Interviewer: The target is a DSBA-like thioredoxin domain-containing protein from Actinoalloteichus: MIEQTAADVPTDRGATSTLDVEIWFDFACPWCWIGARRWDAALARFAHADRVQTRWRSFELRPGYAGTPPRLLVEIMREDWAMDEATVTEILERIRSEGNTEGLQLRPESVRPVSTLDAHRLTQAAVEHGVGDAVRESLFTAYQRDLADLADRDLLTELAAAAGLDRAVAAQLWRTDAYSDVVHTEHARAAEVGATAVPAYRIGGGTHSGSLATEELLELLEEAWRARSSIPG

The starting binder is a nanobody: QVQLVESGGGLVQAGGSLRLSCAASGYTNFIYNMGWYRQAPGKERELVAGIFSADGFRYYADSVKGRFTISRDNAKNTVYLQMNSLKPEDTAVYYCAARLYFDPNYAYWGQGTQVTVSS

Structure prediction before any mutation:
């Protein structure tokens, strides 16, 4: 019996197929940028990295948040979360210190949360044009290091162009709602697969939420690889 | 929606201990942090301790460091506050809070539990 491979039911990956990995992220999440570095380091040490297909999935920490008027994250923490200055400093220094271990210059004391919906839509378009990794890195850098407003469509256009996406693609994107449904579907799928925080990693059918060390990611890759080879018929 | 239920408050003499519990129920996916706040009469609500889901990092107000310990049982969606070496200044209503997203509009609060420390 032949099952349709073009139907919406994936039925066969073959004995030499890829190990599919899904990673949920938001640009507003500094641990997601740190996680991307740790993921790259784990892949660099994984003997079968050439068989790994990584799919980056959109997630919004603040769906529907307009970010107007803009507020510093530290103001939100102190005023809305009732944290004293010493506690805020301790939390943000931990984030900065962990970023430094991965060569990232995070500036969490200076970020202003904004909507990331358009940034995710742009990244989805960039994937379709073969420059998704470069655009994602550019947008992380712009938000977390350079303190750019990722809700500014003109800025998004320029950042993506510098990363290799034709300006015409971004211009057309802004005339439509393209990829909004994809962003929302990927966001909802995080909860469906049991993710409880970002970054979230779906590896070998298991879901792992939160900040993971490079060694932990490597162990998950090795376990998933062995389990594919040893699945009984 | 998330529902938070605190328990464990009461009257204790200075130098004593109490353990507070906060059980979360309802939609508990993507709780990014949970924490304890307190409010004494005539004062503003203040942070006591919190824990982040992403990396398990625990943080404390300076006034309670070394005396209070926050912990979390993920299987039960419950956070605890172990309060040792209690002082009369710790007398307050203690509130549990949860945030589903990094957005101040999604904070959920319990009804509070009274802690009274007598000298």
């Amino acid at each position: 019996m032949i099952e349709q491979t073009a139907a919406d039911v994936p039925t066969d990956r073959g004995a030499t197929s890829t190990l599919d990995v899904e990673i949920w992220f938001d640009f507003a999440c500094p641990w997601c940028w740190i996680g991307a570095r740790r993921w790259d380091a784990a892949l660099a040490r994984f003997a079968h990295a050439d068989r790994v297909q990584t799919r980056w999935r959109s997630f919004e920490l603040r769906p529907g948040y307009a970010g107007t008027p803009p507020r510093l994250l530290v103001e939100i923490m102190r005023e809305d979360w009732a944290m004293d200055e010493a506690t805020v400093t301790e939390i943000l220094e931990r984030i900065r210190s962990e970023g430094n271990t991965e060569g990232l210059q995070l500036r969490p004391e200076s970020v202003r949360p904004v909507s990331t919906l358009d940034a995710h839509r742009l990244t989805q378009a960039a994937v379709e044009h073969g420059v998704g990794d470069a655009v994602r890195e550019s947008l992380f850098t712009a938000y977390q290091r350079d303190l750019a407003d990722l809700a500014d469509r003109d800025l998004l256009t320029e950042l993506a162009a510098a990363a290799g996406l034709d300006r015409a693609v971004a211009a057309q994107l802004w005339r439509t709602d393209a990829y909004s449904d994809v962003v929302h579907t990927e966001h909802a799928r995080a909860a469906e697969v049991g993710a409880t925080a970002v970054p979230a990693y779906r590896i070998g059918g298991g879901t792992h939420s939160g900040s993971l060390a490079t060694e932990e990611l490597l162990e998950l890759l090795e376990e998933a690889w062995r389990a594919r080879s040893s699945i009984p018929g | 929606q998330v529902q938070l239920v605190e328990s464990g408050g009461g009257l204790v003499q200075a130098g004593g201990s109490l353990r507070l519990s906060c059980a979360a129920s309802g939609y508990t996916n993507f709780i990014y942090n949970m924490g304890w706040y307190r409010q004494a009469p005539g004062k503003e609500r203040e942070l006591v301790a919190g824990i982040f889901s992403a990396d398990g990092f625990r943080y404390y107000a300076d006034s309670v460091k070394g005396r209070f310990t926050i912990s979390r049982d993920n299987a039960k969606n419950t956070v605890y506050l172990q309060m040792n070496s209690l002082k009369p200044e710790d007398t307050a209503v203690y509130y549990c809070a949860a945030r589903l997203y990094f957005d101040p509009n999604y904070a959920y609060w319990g009804q509070g539990t009274q802690v009274t420390v007598s000298s």

Where does it sit?

Designer: Numbering sequentially along each chain, not by an antibody scheme, its CDR1 meets target F59 and A195 to A197. CDR2 reaches target W31, I91 and R94, while CDR3 lies against target L61, I76 and W81. Structures and binding effects alike are computed estimates, not measurements.

Interviewer: Is there any binding benefit from F30→I with F57→Y?

Designer: Yes, a predicted benefit, making this variant the incumbent, our best so far. In CDR2, Y57's hydroxyl adds a hydrogen bond to target E90, while in CDR1 the smaller I30 gives up target A190, A191 and A195. The pose shifts too, and neither mutation can take sole credit.

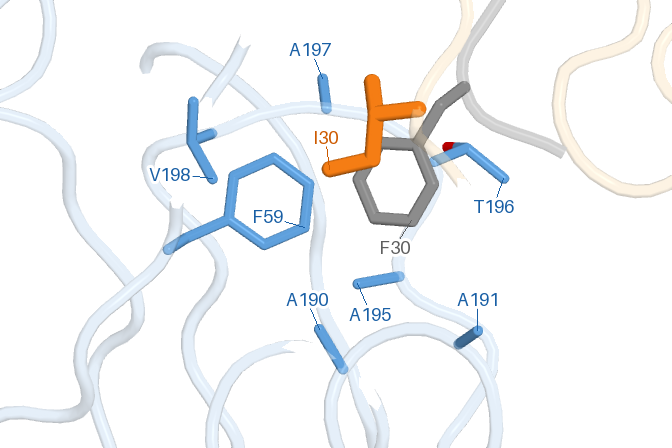
F30→I near target F59, T196 and A197, with the old side chain gray, the new orange and target residues blue. Throughout, dashed lines are the polar contacts of just the one model drawn; the text goes by what most predictions agree on, which may be fewer bonds.

Interviewer: Is N29→R with I30→F favourable or unfavourable?

Designer: Strongly unfavourable, as modelled. Binder N29 hydrogen-bonds to target H187 and the backbone of E60 and L61; arginine merely rests against target A191. F30 recovers its alanine contacts, but that doesn't rescue the pair.

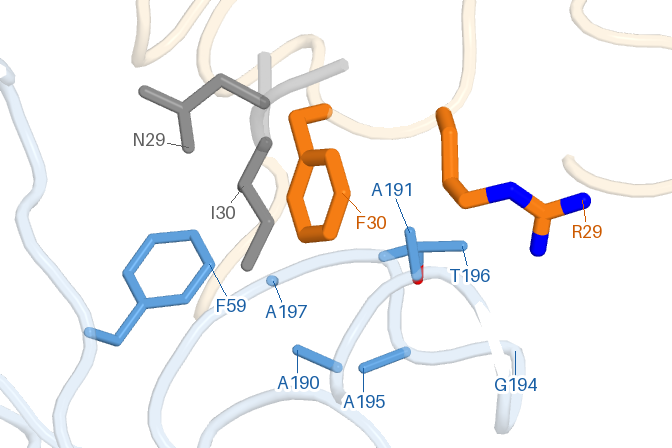
N29→R and I30→F near target F59, A191 and A195.

Interviewer: Does N29→R alone retain, exceed or fall short of the incumbent's binding?

Designer: It falls far short in the prediction. Arginine again loses those hydrogen bonds, only grazing target A191, A195 and T196. This mutation is damaging by itself, probably because the spot suits a short polar side chain.

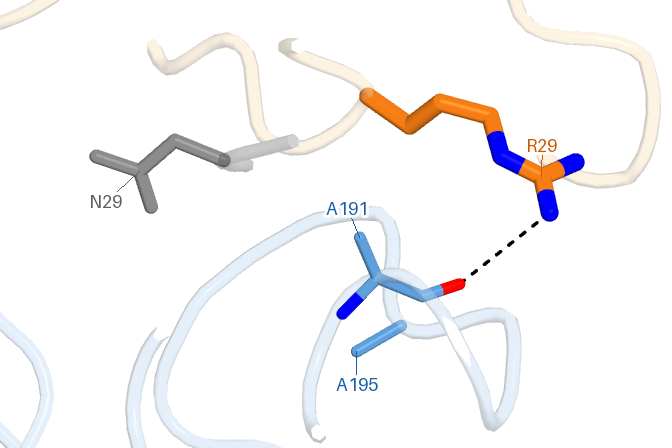
N29→R near target A191 and A195, with the old binder laid onto the new pose.

Interviewer: True or false: D55→A would outperform the incumbent.

Designer: False, it's expected to underperform badly. In CDR2, D55 lies against target W31 and forms a salt bridge with R94. Alanine keeps neither contact and the binder adopts a different pose, suggesting that the charge pair anchors it.

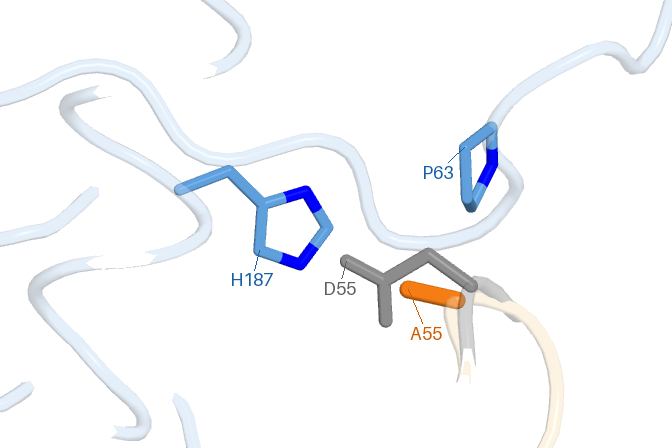
D55→A near target P63 and H187, with the old binder laid onto the new pose.

Interviewer: Does Y57→D with Y106→P sacrifice binding strength?

Designer: Yes, much of the predicted strength, and no reliable pose emerges. In the incumbent, Y57 hydrogen-bonds to target E90, and CDR3's Y106 to target R62. Aspartate might repel E90, and proline lacks both ring and hydroxyl; either could be responsible.

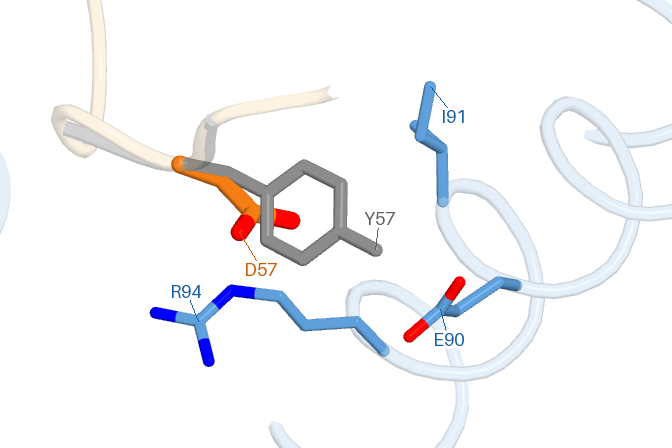
Y57→D near target E90, I91 and R94, with the variant laid onto the earlier pose.

Interviewer: Is Y59→H with D103→V deleterious?

Designer: Yes, severely so in the prediction. CDR2's Y59 normally covers target M83, T87 and I91, and CDR3's D103 touches target Y65. Histidine may suit the first, largely nonpolar patch poorly, but the variant's placement is too uncertain to show what fails.

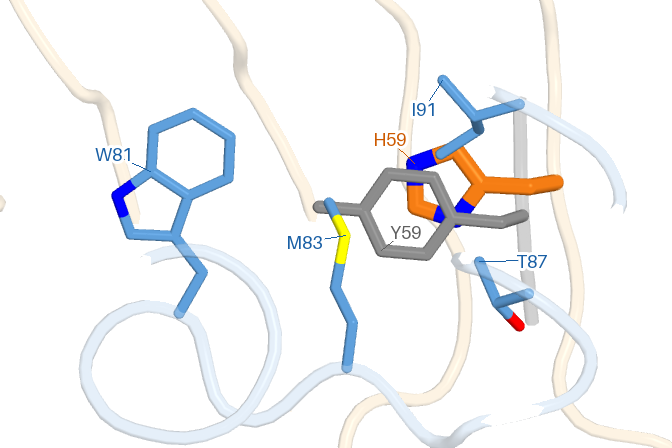
Y59→H near target M83, T87 and I91.

Interviewer: Does Y57→W bring any benefit?

Designer: None; it's a large predicted liability. Tryptophan still contacts target E90, I91 and R94 but loses the hydrogen bond to E90, and some CDR3 contacts go. Although binder K65 regains a salt bridge with E90, extra bulk seems a poor substitute for the hydroxyl.

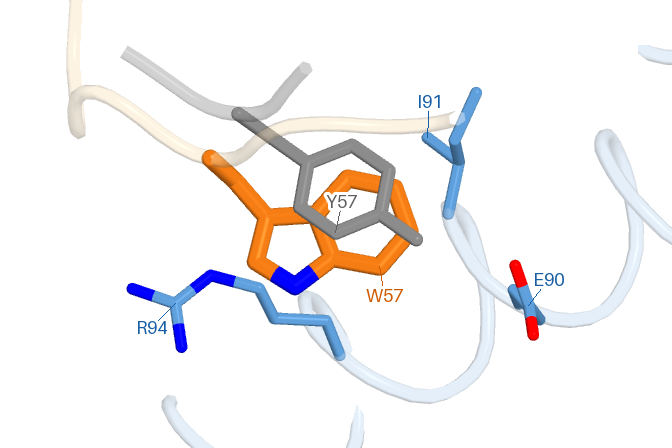
Y57→W near target E90, I91 and R94.

Interviewer: Favourable or unfavourable: R99→W with P104→R, both in CDR3?

Designer: Very unfavourable, as computed. W99 stays against target W81 but loses arginine's hydrogen bond to the backbone of target D80. R104 supplies such a bond instead, yet binder Y101 leaves target A28, Y65 and P113, so the loop may sit less well.

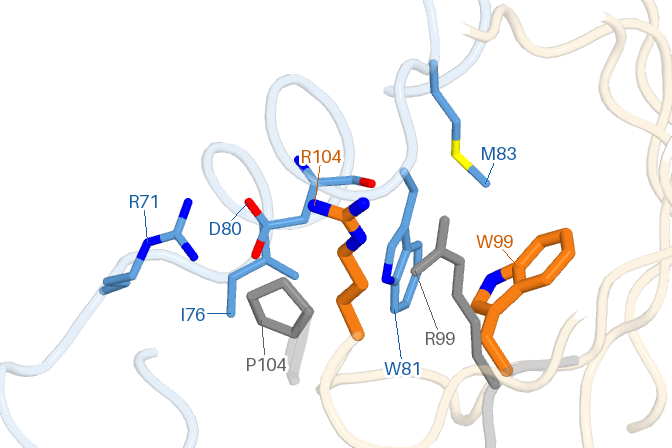
R99→W and P104→R near target D80 and W81.

Interviewer: Does D55→N with Y57→F match, exceed or fall short of the incumbent?

Designer: Its predicted binding falls far short, with no trustworthy pose. Both mutations roughly preserve shape, but remove the charge facing target R94 and the hydroxyl facing target E90. Shape alone appears insufficient here.

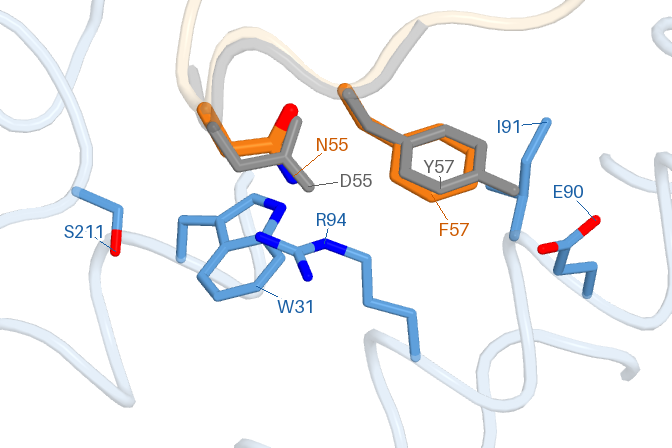
D55→N and Y57→F near target W31, E90 and R94, with the variant laid onto the earlier pose.

Interviewer: True or false: I30→F with P104→L would outperform the incumbent.

Designer: True, by prediction, and both are carried forward. F30 reclaims target A190, A191 and A195. Where P104 touched target D80, leucine meets target L61 and R62, and the shifted pose adds framework contacts with target A82. Better nonpolar packing is plausible, though the mutations' shares are unclear.

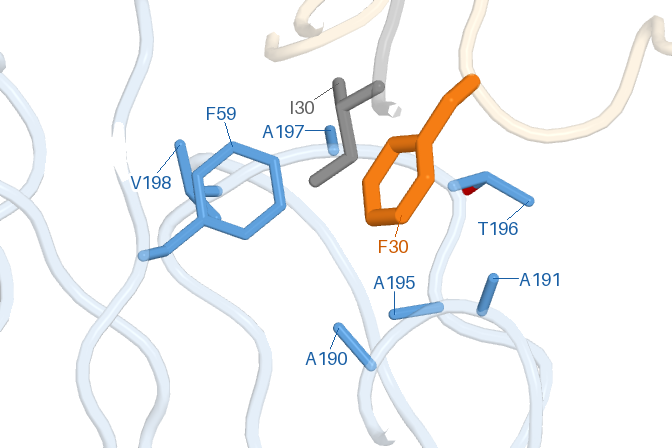
I30→F near target F59, A190, A191 and A195.

Interviewer: Does F102→L with L104→E cost binding strength?

Designer: Yes, modelled strength drops. In CDR3, residue 102 touches target H187 either way, while E104 trades target L61 and R62 for Y65. Losing leucine's nonpolar contact may matter, but so may losing the ring.

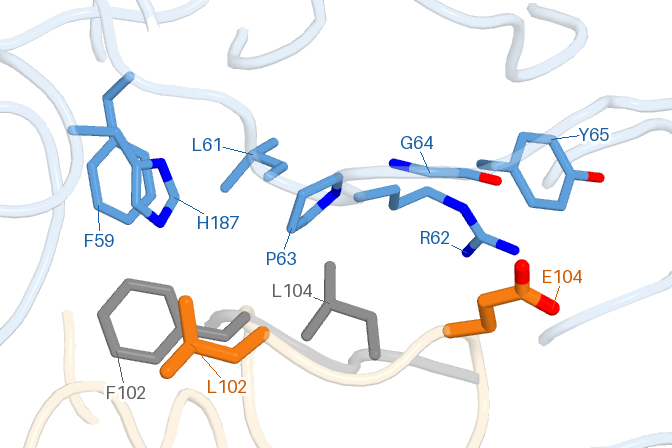
F102→L and L104→E near target L61, R62, Y65 and H187.

Interviewer: Is Y32→D in CDR1 deleterious?

Designer: No, it's predicted to be advantageous, and becomes the incumbent. Tyrosine rests on target W81 and aspartate scarcely reaches it, so the local contacts don't explain the gain. It may be indirect: binder F52 now meets W81, A54 meets target W31, and N29 bonds to target A195's backbone, although other hydrogen bonds disappear.

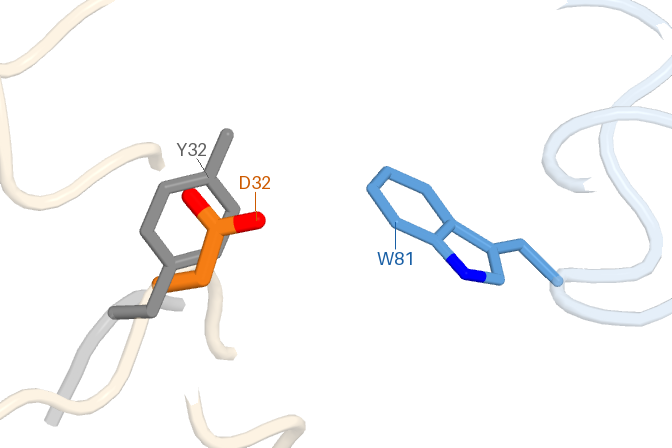
Y32→D near target W81.

Interviewer: Any benefit from S53→N with Y59→V in CDR2?

Designer: No clear benefit or harm is predicted, so the incumbent stays. S53 only brushes target A197, whereas asparagine hydrogen-bonds to target T196's backbone. Valine keeps target T87 and I91 but loses M83. The effects may cancel.

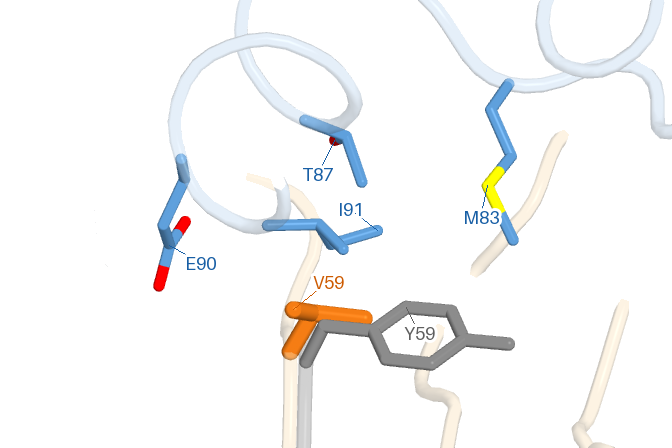
Y59→V near target M83, T87 and I91.

Interviewer: Would you call N29→I with R58→H favourable or unfavourable?

Designer: Highly unfavourable in the prediction, with no dependable pose. CDR2's R58 has no steady target contact to lose, whereas isoleucine's side chain cannot replace N29's hydrogen bond to target A195. That points to position 29, without isolating it.

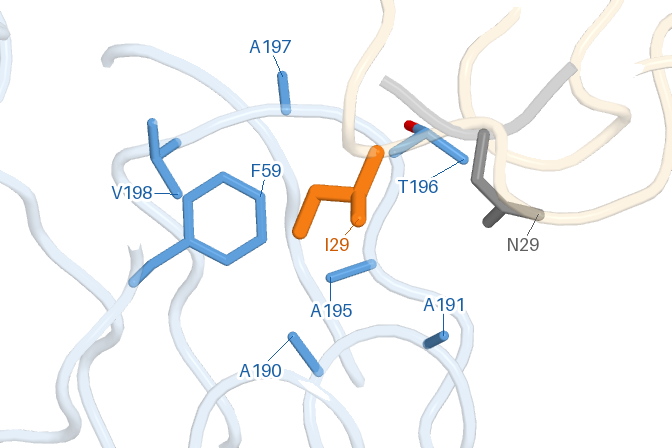
N29→I near target F59, A195 and T196.

Interviewer: Does N105→Y retain, exceed or fall short of the incumbent's binding?

Designer: It roughly retains it, as modelled, and isn't adopted. This CDR3 residue swaps a hydrogen bond to target D80 for one to Y65, and lies against target Y65, I76 and D80. More contact needn't mean a better design.

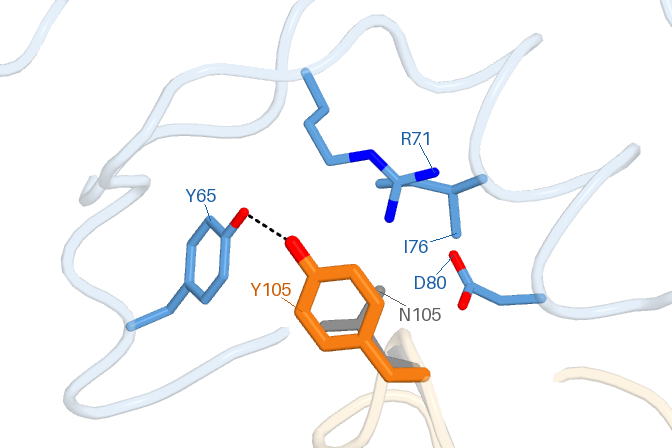
N105→Y near target Y65, I76 and D80.

Interviewer: True or false: Y57→W with F102→Y would beat the incumbent.

Designer: False, expected binding is far weaker. W57 again loses the hydrogen bond to target E90. Y102 keeps its backbone bond with target L61 but loses phenylalanine's packing against target F59, P63 and H187. The hydroxyl may fit poorly, though tryptophan was already harmful alone.

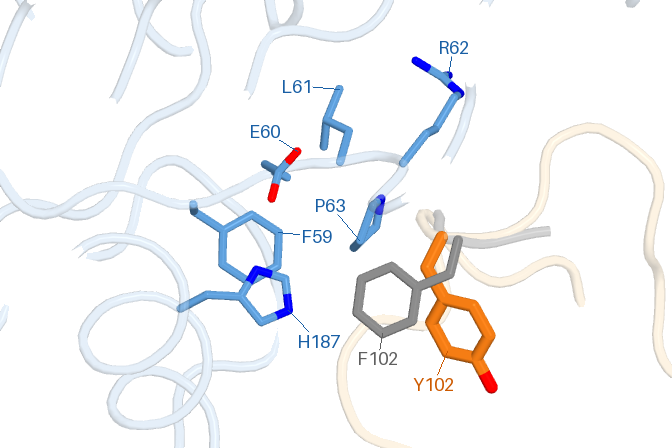
F102→Y near target F59, L61, P63 and H187.

Interviewer: Does F30→Y with Y101→F sacrifice strength?

Designer: Yes, predicted strength falls sharply. Of F30's broad target patch, tyrosine keeps only A191. In CDR3, F101 loses the hydrogen bond to target V198's backbone and holds only target L61. A hydroxyl may be unwelcome at 30, needed at 101, or both.

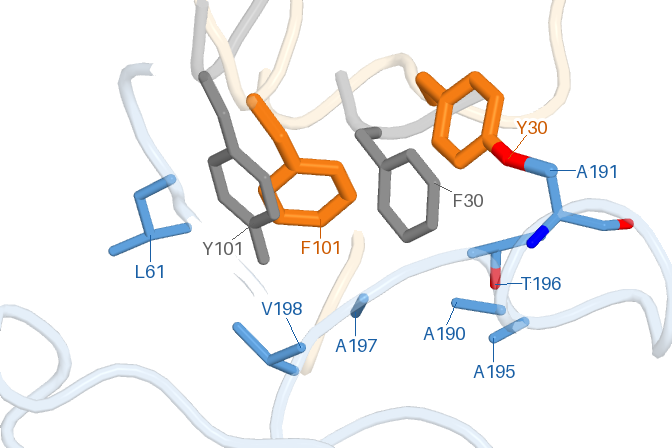
F30→Y and Y101→F near target L61, A191 and V198.

Interviewer: Which design comes out best?

Designer: The one carrying Y32→D, F57→Y and P104→L, with F30 restored, which is predicted to bind far better than the start and has a confidently modelled interface: QVQLVESGGGLVQAGGSLRLSCAASGYTNFIDNMGWYRQAPGKERELVAGIFSADGYRYYADSVKGRFTISRDNAKNTVYLQMNSLKPEDTAVYYCAARLYFDLNYAYWGQGTQVTVSS

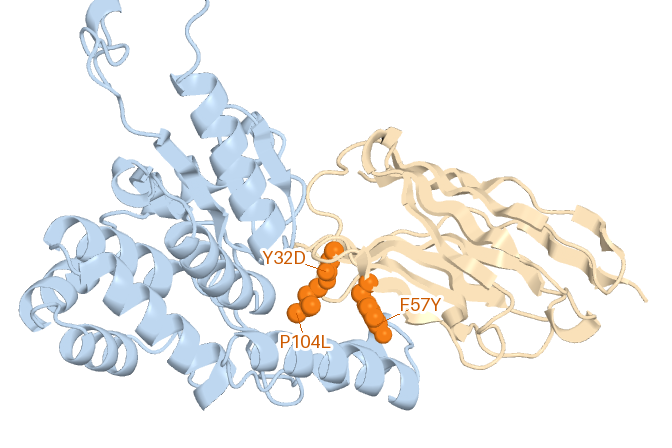
The final complex, with the target pale blue, the binder pale orange and side chains differing from the start as orange spheres.

Interviewer: What does this target want from a binder?

Designer: The predictions favour nonpolar rings at binder 30 and 102 around target F59, tyrosine at 101 reaching target V198's backbone, and leucine at 104 against target Y65, I76 and P113. They also favour specific polar partners: asparagine at 29 for the target backbone, aspartate at 55 for target R94, and tyrosine at 57 for target E90. Aspartate beats tyrosine at 32, while 105, and 53 with 59, tolerate some change.

They disfavour arginine at 29, losing the charge at 55, and tryptophan at 57. Changing which rings carry hydroxyls at 30, 101 and 102 also looks risky, though the evidence there, as at 104, comes only from paired mutations.